The target is a DUF433 domain-containing protein from Chloroflexota, possibly a single domain of it.

Target sequence: MIEKATRMSEVTVLSIDTIVSDPKIRSGRPIIAGTTLMVQDVAAHHIYRKYTPEELAAQLQLSLAQVFAALAYYYDHKDEIDAQIEENDRLIREAKEKGFGQRHPPVLR

Starting nanobody (VHH), numbered sequentially rather than by an antibody scheme: EVQLVESGGGLVQAGGSLRLSCVASGITFSKFYAAWYRQPPGNERDWVATIELDKPTYADSVKGRFTVSRDNAKNTLYLQMNSLEPEDTATYYCWDEGRLIWGQGTLVTVSS

In silico complex, binder last:
């Protein structure tokens, strides 16, 4: 029997499995598969520190595909990742203050 | 178990050079952000130099004299200090932002 498809009405979903969550790694925050590099850190450095995707790929020993997947995930989940970045910045400030007691010089970031 | 250990401090005459090392153990240094700070005797802690990925930045007071670098294979952050001045006398600390930890410090004394 020959089955002839008159029209393709169903799309085939092609997935990119580069971004994962593993509860054992970074408390389950989104990471690049096969690494411990978080989407939040790649995105924060591109957005706020103005690193190009090419610079990030070279410096982190990642492919451009991995970097762009992290950025795509960021923009698709922007509110969630921005909250993670803000929480991380708060933890950084607290850790610096605790390490030197009551007074600390201005933190350059 | 997880710590940063600075070394290489000591007494040096003005105009001299020292190379500080900060070795991470129990963790790998973050590739994103690490820095050197210093605390002069009786004063507040001052920022000295930062390396973010491979891009260094420096406080105005040390530009051209100090160089920050890292060796990922040795899990070590470096500070090369040249043309040292008495005003560089301080305890020098390394900071790893990825793990939110400070080293214990190494004393540098520059005599005139």
């Amino acid at each position: 029997m020959i089955e002839k498809a008159t029209r393709m009405s169903e799309v085939t979903v092609l997935s990119i499995d580069t971004i994962v969550s593993d509860p054992k790694i970074r408390s389950g925050r989104p990471i690049i598969a096969g690494t411990t590099l978080m989407v939040q850190d790649v995105a924060a450095h591109h957005i706020y520190r103005k690193y190009t995707p090419e610079e990030l790929a070279a410096q982190l020993q990642l492919s451009l595909a991995q970097v762009f997947a992290a950025l795509a995930y960021y923009y698709d989940h922007k509110d969630e990742i921005d909250a993670q970045i803000e929480e991380n910045d708060r933890l950084i400030r607290e850790a610096k203050e605790k390490g030197f007691g009551q007074r600390h010089p201005p933190v350059l970031r | 178990e997880v710590q940063l250990v600075e070394s290489g401090g000591g007494l040096v005459q003005a105009g001299g050079s020292l190379r500080l090392s900060c070795v991470a153990s129990g963790i790998t240094f973050s590739k994103f952000y690490a820095a050197w700070y210093r605390q002069p005797p009786g004063n507040e802690r001052d920022w000295v130099a930062t390396i973010e990925l491979d891009k260094p930045t420096y406080a105005d007071s040390v530009k051209g004299r100090f160089t920050v670098s890292r060796d990922n294979a040795k899990n070590t952050l470096y500070l090369q200090m040249n043309s040292l001045e008495p005003e560089d006398t301080a305890t020098y600390y390394c900071w790893d932002e990825g793990r939110l930890i400070w080293g214990q410090g190494t004393l540098v004394t520059v005599s005139s």

All structures and effects described here are computed, and none has been confirmed by experiment.

The first variant changes the binder's aspartate 54 to glutamate in CDR2 and leucine 100 to aspartate in CDR3, and is predicted to bind far worse than the starting design. Originally, Asp54 rests against the target's Gln59, and Leu100 covers the target's helical residues Leu91, Ile92 and Ala95. The variant cannot be placed reliably, so its contacts are unknown. A carboxylate on that nonpolar patch is a plausible cause, although the two swaps are not separated.

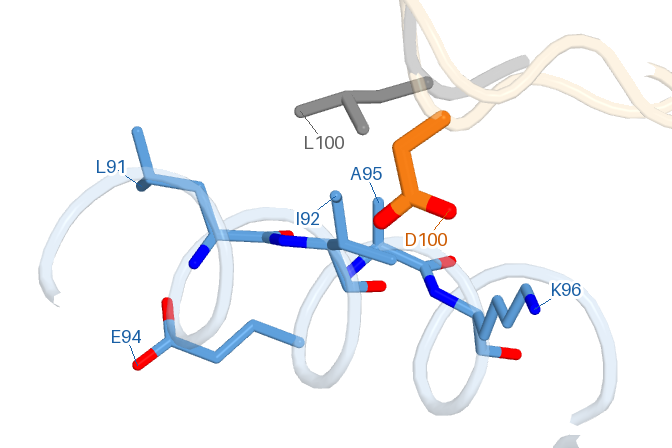
Leucine 100 to aspartate, overlaid on the earlier design's pose near target Leu91, Ile92 and Ala95, with the old side chain gray, the new one orange and target residues blue. These views use one predicted model apiece and draw its polar contacts as dashes; only those that persist from model to model count as bonds in the text.

Changing leucine 100 to isoleucine alone is predicted to be helpful. Ile100 keeps the target's Leu91 and Ile92 but leaves Ala95, and the binder settles differently. Its framework residues Arg45 and Trp102 gain hydrogen bonds to the target backbone at Gly99 and Ala95, respectively, while its Glu52 loses a backbone hydrogen bond with target Tyr51. Isoleucine may preserve the hydrophobic fit while letting the framework sit more favorably. This becomes the best design so far.

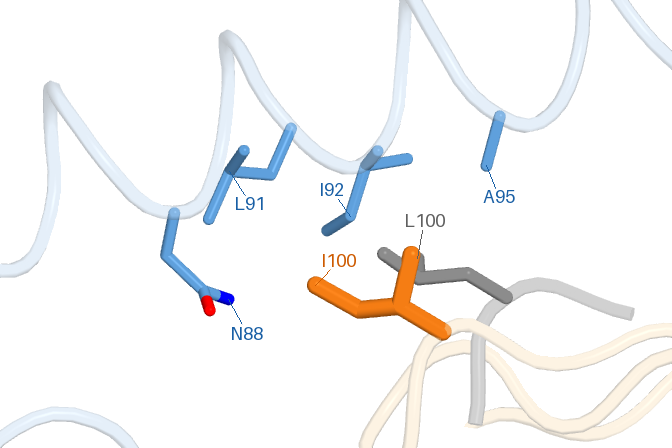
Leucine 100 to isoleucine, with target Asn88, Leu91, Ile92 and Ala95.

Lysine 31 to proline in CDR1, together with arginine 99 to asparagine in CDR3, gives a variant predicted to bind better. Lys31 touches the target's Leu60, whereas Pro31 reaches both Leu60 and Leu37, a nonpolar setting suited to its ring. Arg99 hydrogen-bonds to target Thr36 but lies against the like-charged target Arg26; neutral Asn99 hydrogen-bonds to that arginine instead. The binder's Asp54 also gains a hydrogen bond to target Gln59, and its Phe32 loses target Leu37. Either swap could account for the gain, and both are carried forward.

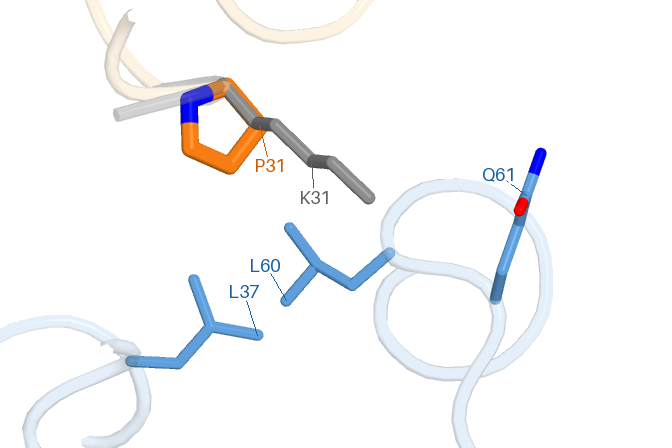
Lysine 31 to proline, with target Leu37, Leu60 and Gln61.

Swapping phenylalanine 32 to leucine in CDR1 and tryptophan 95 to threonine in CDR3 is predicted to be very harmful. In the best design so far, Phe32 sits among the target's Asp41, Val42, His45 and Leu60, and Trp95 lies over its Ala95 and Lys96. No dependable complex emerges for the variant. Removing large rings from two separate patches probably costs too much packing.

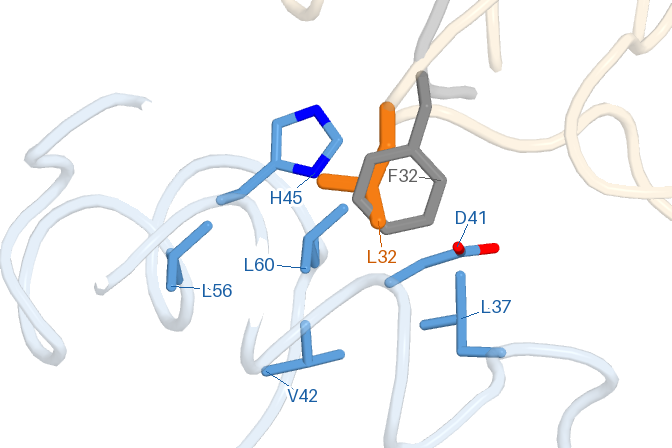
Phenylalanine 32 to leucine, with target Asp41, Val42, His45 and Leu60.

With leucine 53 to tyrosine and aspartate 54 to glutamate, both in CDR2, the design is predicted to bind worse. Tyr53 retains the leucine's target partners, Tyr51, Gln59 and Leu60, but Glu54 makes no stable contact where Asp54 hydrogen-bonds to Gln59. The binder moves, its Phe32 losing target Val42 and its Glu52 no longer lying against target His45 and Arg49. The larger side chains may displace the loop from its seat.

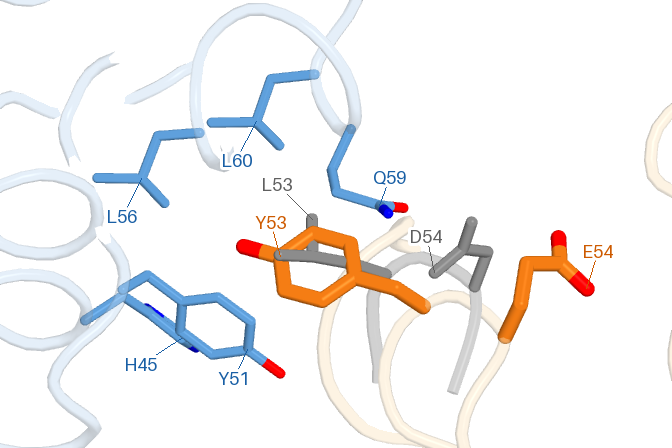
Leucine 53 to tyrosine and aspartate 54 to glutamate, with target Tyr51, Gln59 and Leu60.

The combination of leucine 53 to histidine and isoleucine 100 to valine is predicted to be strongly harmful. His53 hydrogen-bonds to the target's Gln59 and stays against Tyr51, but gives up Leu60. Val100 keeps the same target neighbors as isoleucine, Leu91 and Ile92. The binder again repositions, with the same losses at its Phe32 and Glu52. A new hydrogen bond seems a poor exchange for hydrophobic contact, though the smaller valine may contribute.

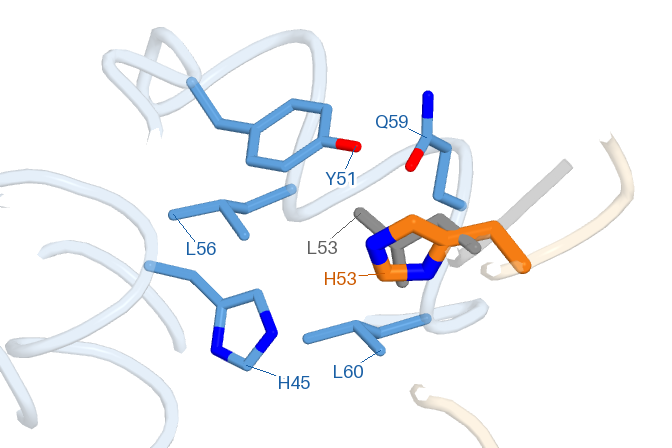
Leucine 53 to histidine, with target Tyr51, Gln59 and Leu60.

A variant carrying phenylalanine 32 to isoleucine and leucine 53 to lysine is predicted to bind much worse. Ile32 keeps the target's His45 and Leu60 and adds Tyr51, but loses Asp41 and Val42. Lys53 leaves the target's Gln59 and Leu60 and forms a salt bridge with Glu55. In the altered arrangement, the binder's Pro31 also loses target Leu37. The new charge pair apparently cannot compensate for the disturbed packing.

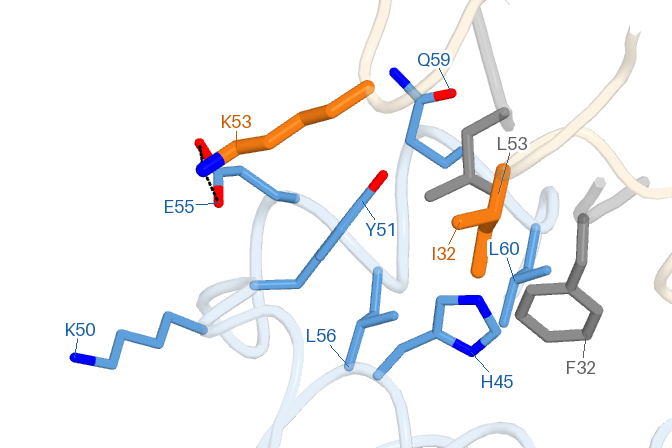
Phenylalanine 32 to isoleucine and leucine 53 to lysine, with target His45, Tyr51, Glu55 and Leu60.

Phenylalanine 29 to leucine in CDR1 and aspartate 54 to glycine in CDR2 are together predicted to be helpful. Neither side chain at position 29 makes lasting contact with the target, and Gly54 only grazes target Gln59, giving up the aspartate's hydrogen bonds. The binder's Leu53 gains target His45, while its Glu52 loses close packing with target Arg49. These contacts do not clearly explain the gain; glycine may let the loop relax, or Leu29 may act indirectly. Both swaps join the best design so far.

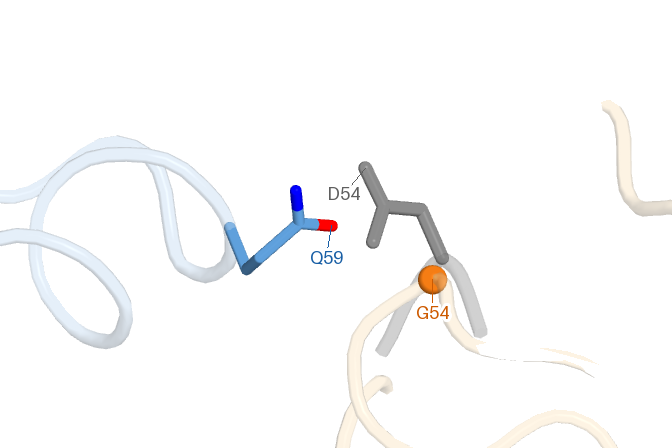
Aspartate 54 to glycine, with target Gln59.

On its own, leucine 53 to proline is predicted to be very harmful. Leu53 now nestles among the target's His45, Tyr51, Leu56, Gln59 and Leu60. Pro53 keeps only Tyr51 and Gln59, and the binder's Glu52 loses its packing and backbone hydrogen bond with Tyr51. New backbone hydrogen bonds from Pro53 and Gly54 do not make up for this. Proline is probably too short to fill the pocket and may also constrain the loop.

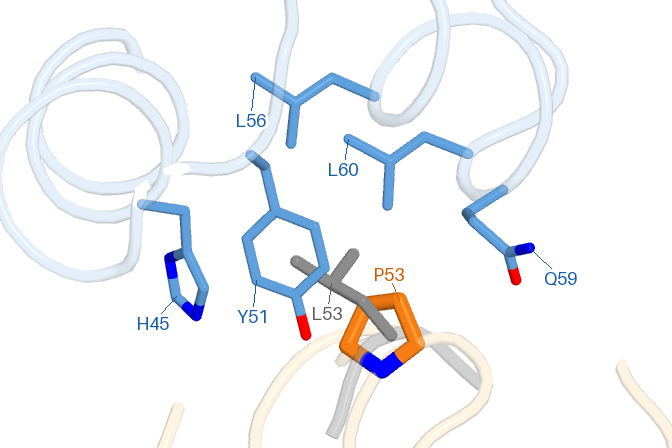
Leucine 53 to proline, with target His45, Tyr51, Leu56, Gln59 and Leu60.

The variant with glutamate 52 to asparagine in CDR2 and asparagine 99 to tryptophan in CDR3 is predicted to bind worse. Glu52 forms a salt bridge with the target's Arg49 and hydrogen bonds with Tyr51, whereas Asn52 only hydrogen-bonds to His45. Trp99 lies against the target's Arg26 and Thr36 without the asparagine's hydrogen bond. The binder's Tyr33 picks up target His45 and Arg49, but its Phe32 loses Val42. The missing charge pair is a likely, though not isolated, cause.

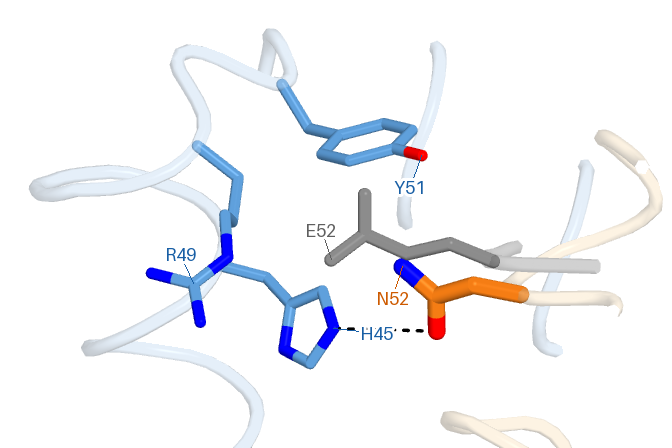
Glutamate 52 to asparagine, with target His45, Arg49 and Tyr51.

Lysine 55 to arginine in CDR2 is predicted to be harmless, with binding essentially unchanged. Both side chains lie along the target's Tyr51 and form a salt bridge with Glu55, so either long, positive residue appears to serve. Lysine is retained.

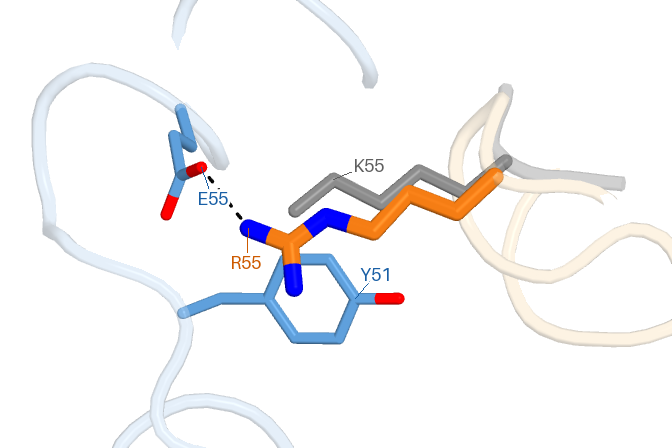
Lysine 55 to arginine, with target Tyr51 and Glu55.

After the single swap of phenylalanine 32 to tryptophan, the design is predicted to bind worse. Trp32 keeps all the phenylalanine's partners and adds the target's Leu37, and the binder's framework gains contacts with target His104 and Val107. However, the binder's Leu53 loses target His45. The larger ring may crowd the site that positions 32 and 53 share.

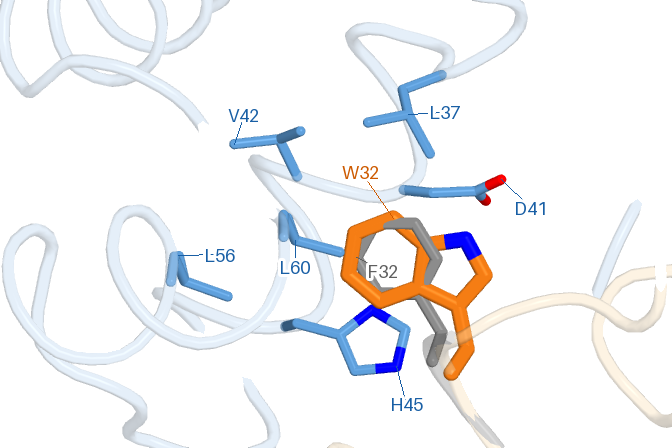
Phenylalanine 32 to tryptophan, with target Leu37, Asp41, Val42, His45 and Leu60.

Pairing phenylalanine 32 to asparagine with glutamate 52 to aspartate is predicted to be highly harmful. The binder reorients, and Asn32 retains only the target's His45. Asp52 preserves the salt bridge to target Arg49 and hydrogen-bonds to His45, though it no longer lies against Tyr51. Because the charge pair survives, the lost aromatic packing is the likelier explanation.

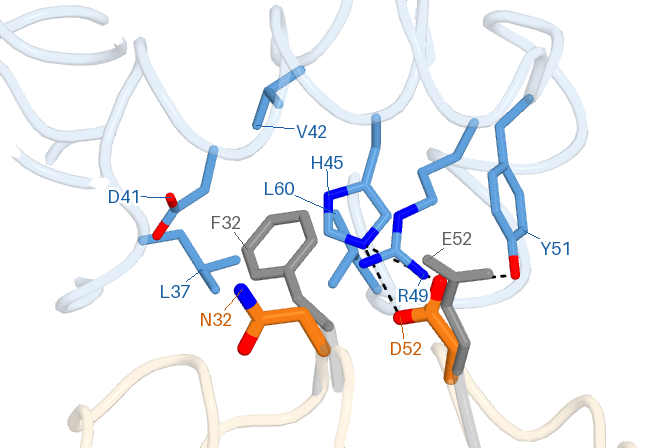
Phenylalanine 32 to asparagine and glutamate 52 to aspartate, with target Val42, His45, Arg49, Tyr51 and Leu60.

Phenylalanine 32 to tyrosine alone is predicted to be harmful. Tyr32 keeps the target's Asp41, His45 and Leu60 but trades Val42 for Leu37. Its hydroxyl finds no hydrogen-bond partner on the target and may push the ring out of its preferred position.

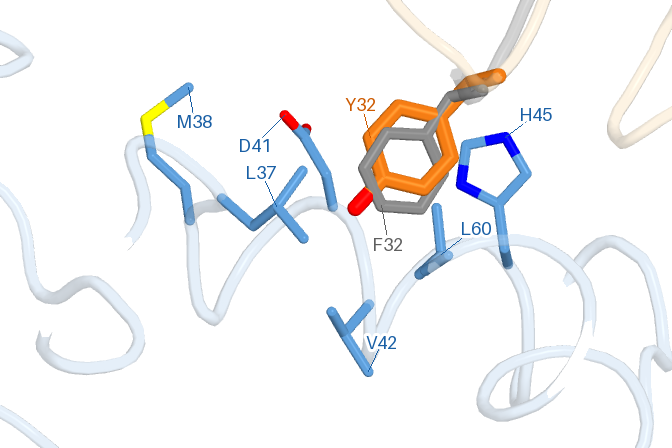
Phenylalanine 32 to tyrosine, with target Leu37, Asp41, Val42, His45 and Leu60.

With phenylalanine 32 to alanine and asparagine 99 to glycine, the variant is predicted to bind far worse. Its placement is too uncertain to assign contacts. Alanine cannot fill the space between the target's Val42, His45 and Leu60, and glycine lacks a side chain to engage target Arg26, so both swaps may remove support.

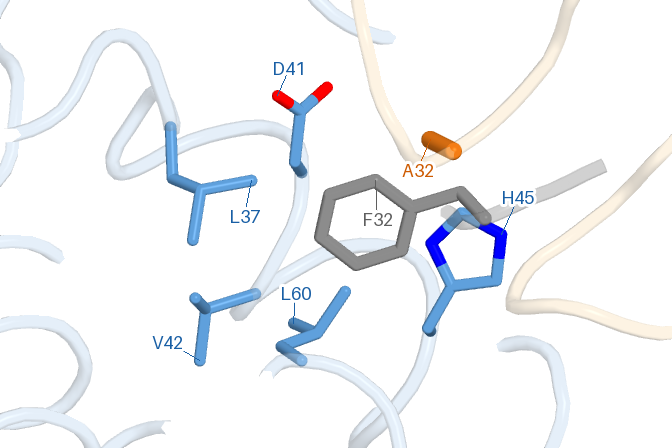
Phenylalanine 32 to alanine, with target Asp41, Val42, His45 and Leu60.

Changing phenylalanine 32 to histidine and tryptophan 95 to lysine is predicted to be very harmful. Again, no reliable binding arrangement is found. Histidine is smaller and more polar than the ring it replaces, and lysine would put a positive charge where tryptophan covers the target's Lys96. Either could unsettle the interface.

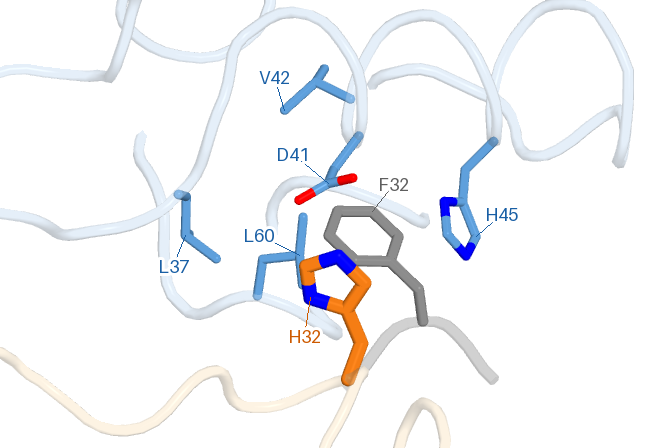
Phenylalanine 32 to histidine, with target Asp41, Val42, His45 and Leu60.

Phenylalanine 32 to leucine, combined with leucine 53 to arginine, yields a design predicted to bind much worse. The binder slides so that Leu32 leaves the target's Asp41 and Val42 and takes over Leu53's former pocket. Arg53 stays against target Tyr51 and hydrogen-bonds to the target backbone at Arg49 and Lys50, while the binder's Pro31 loses target Leu37. One leucine seemingly cannot do the work of both original hydrophobic residues.

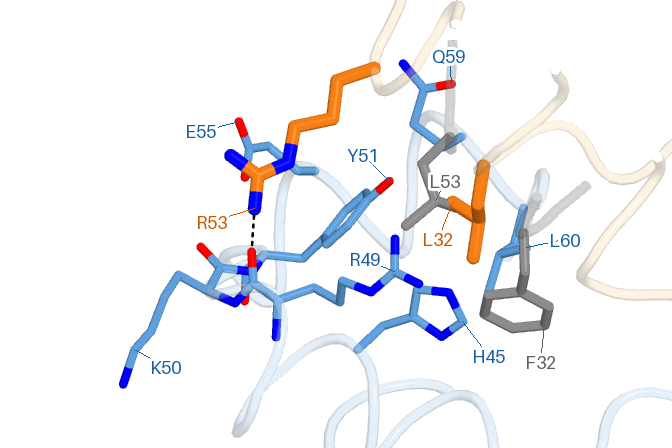
Phenylalanine 32 to leucine and leucine 53 to arginine, with target His45, Arg49, Lys50, Tyr51, Gln59 and Leu60.

The best design overall carries phenylalanine 29 to leucine, lysine 31 to proline, aspartate 54 to glycine, arginine 99 to asparagine and leucine 100 to isoleucine. It is predicted to bind far better than the starting nanobody, with a confidently modelled interface.

Final sequence: EVQLVESGGGLVQAGGSLRLSCVASGITLSPFYAAWYRQPPGNERDWVATIELGKPTYADSVKGRFTVSRDNAKNTLYLQMNSLEPEDTATYYCWDEGNIIWGQGTLVTVSS

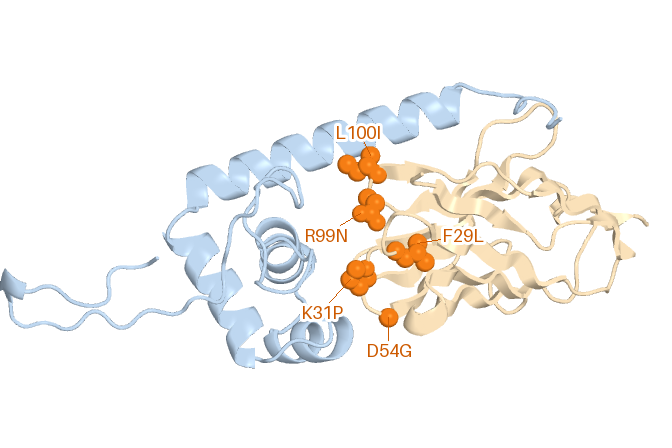
The final complex, with the target pale blue, the binder pale orange and side chains that differ from the start as orange spheres.

The predictions favor a binder that covers two hydrophobic regions of this target. Around the target's Val42, His45, Leu56 and Leu60, they favor phenylalanine at binder position 32 and leucine at 53, with Pro31 alongside at target Leu37. Even tyrosine or tryptophan at 32 is predicted to bind worse, as is every variant replacing Leu53. Along the target's stretch from Leu91 to Phe100, they favor isoleucine at binder position 100, supported by Trp95 and the framework's Tyr37, Arg45 and Trp102.

Around these regions, the favored design matches the target's charges: binder Glu52 with target Arg49, Glu97 with target Lys96, lysine or arginine at 55 with target Glu55, and neutral Asn99 beside target Arg26. Glycine suffices at binder position 54, so the aspartate's hydrogen bonds there appear dispensable. The predictions argue against shrinking or enlarging the ring at 32, putting polar or charged groups on the hydrophobic patches, and trading close packing for an extra hydrogen bond or salt bridge.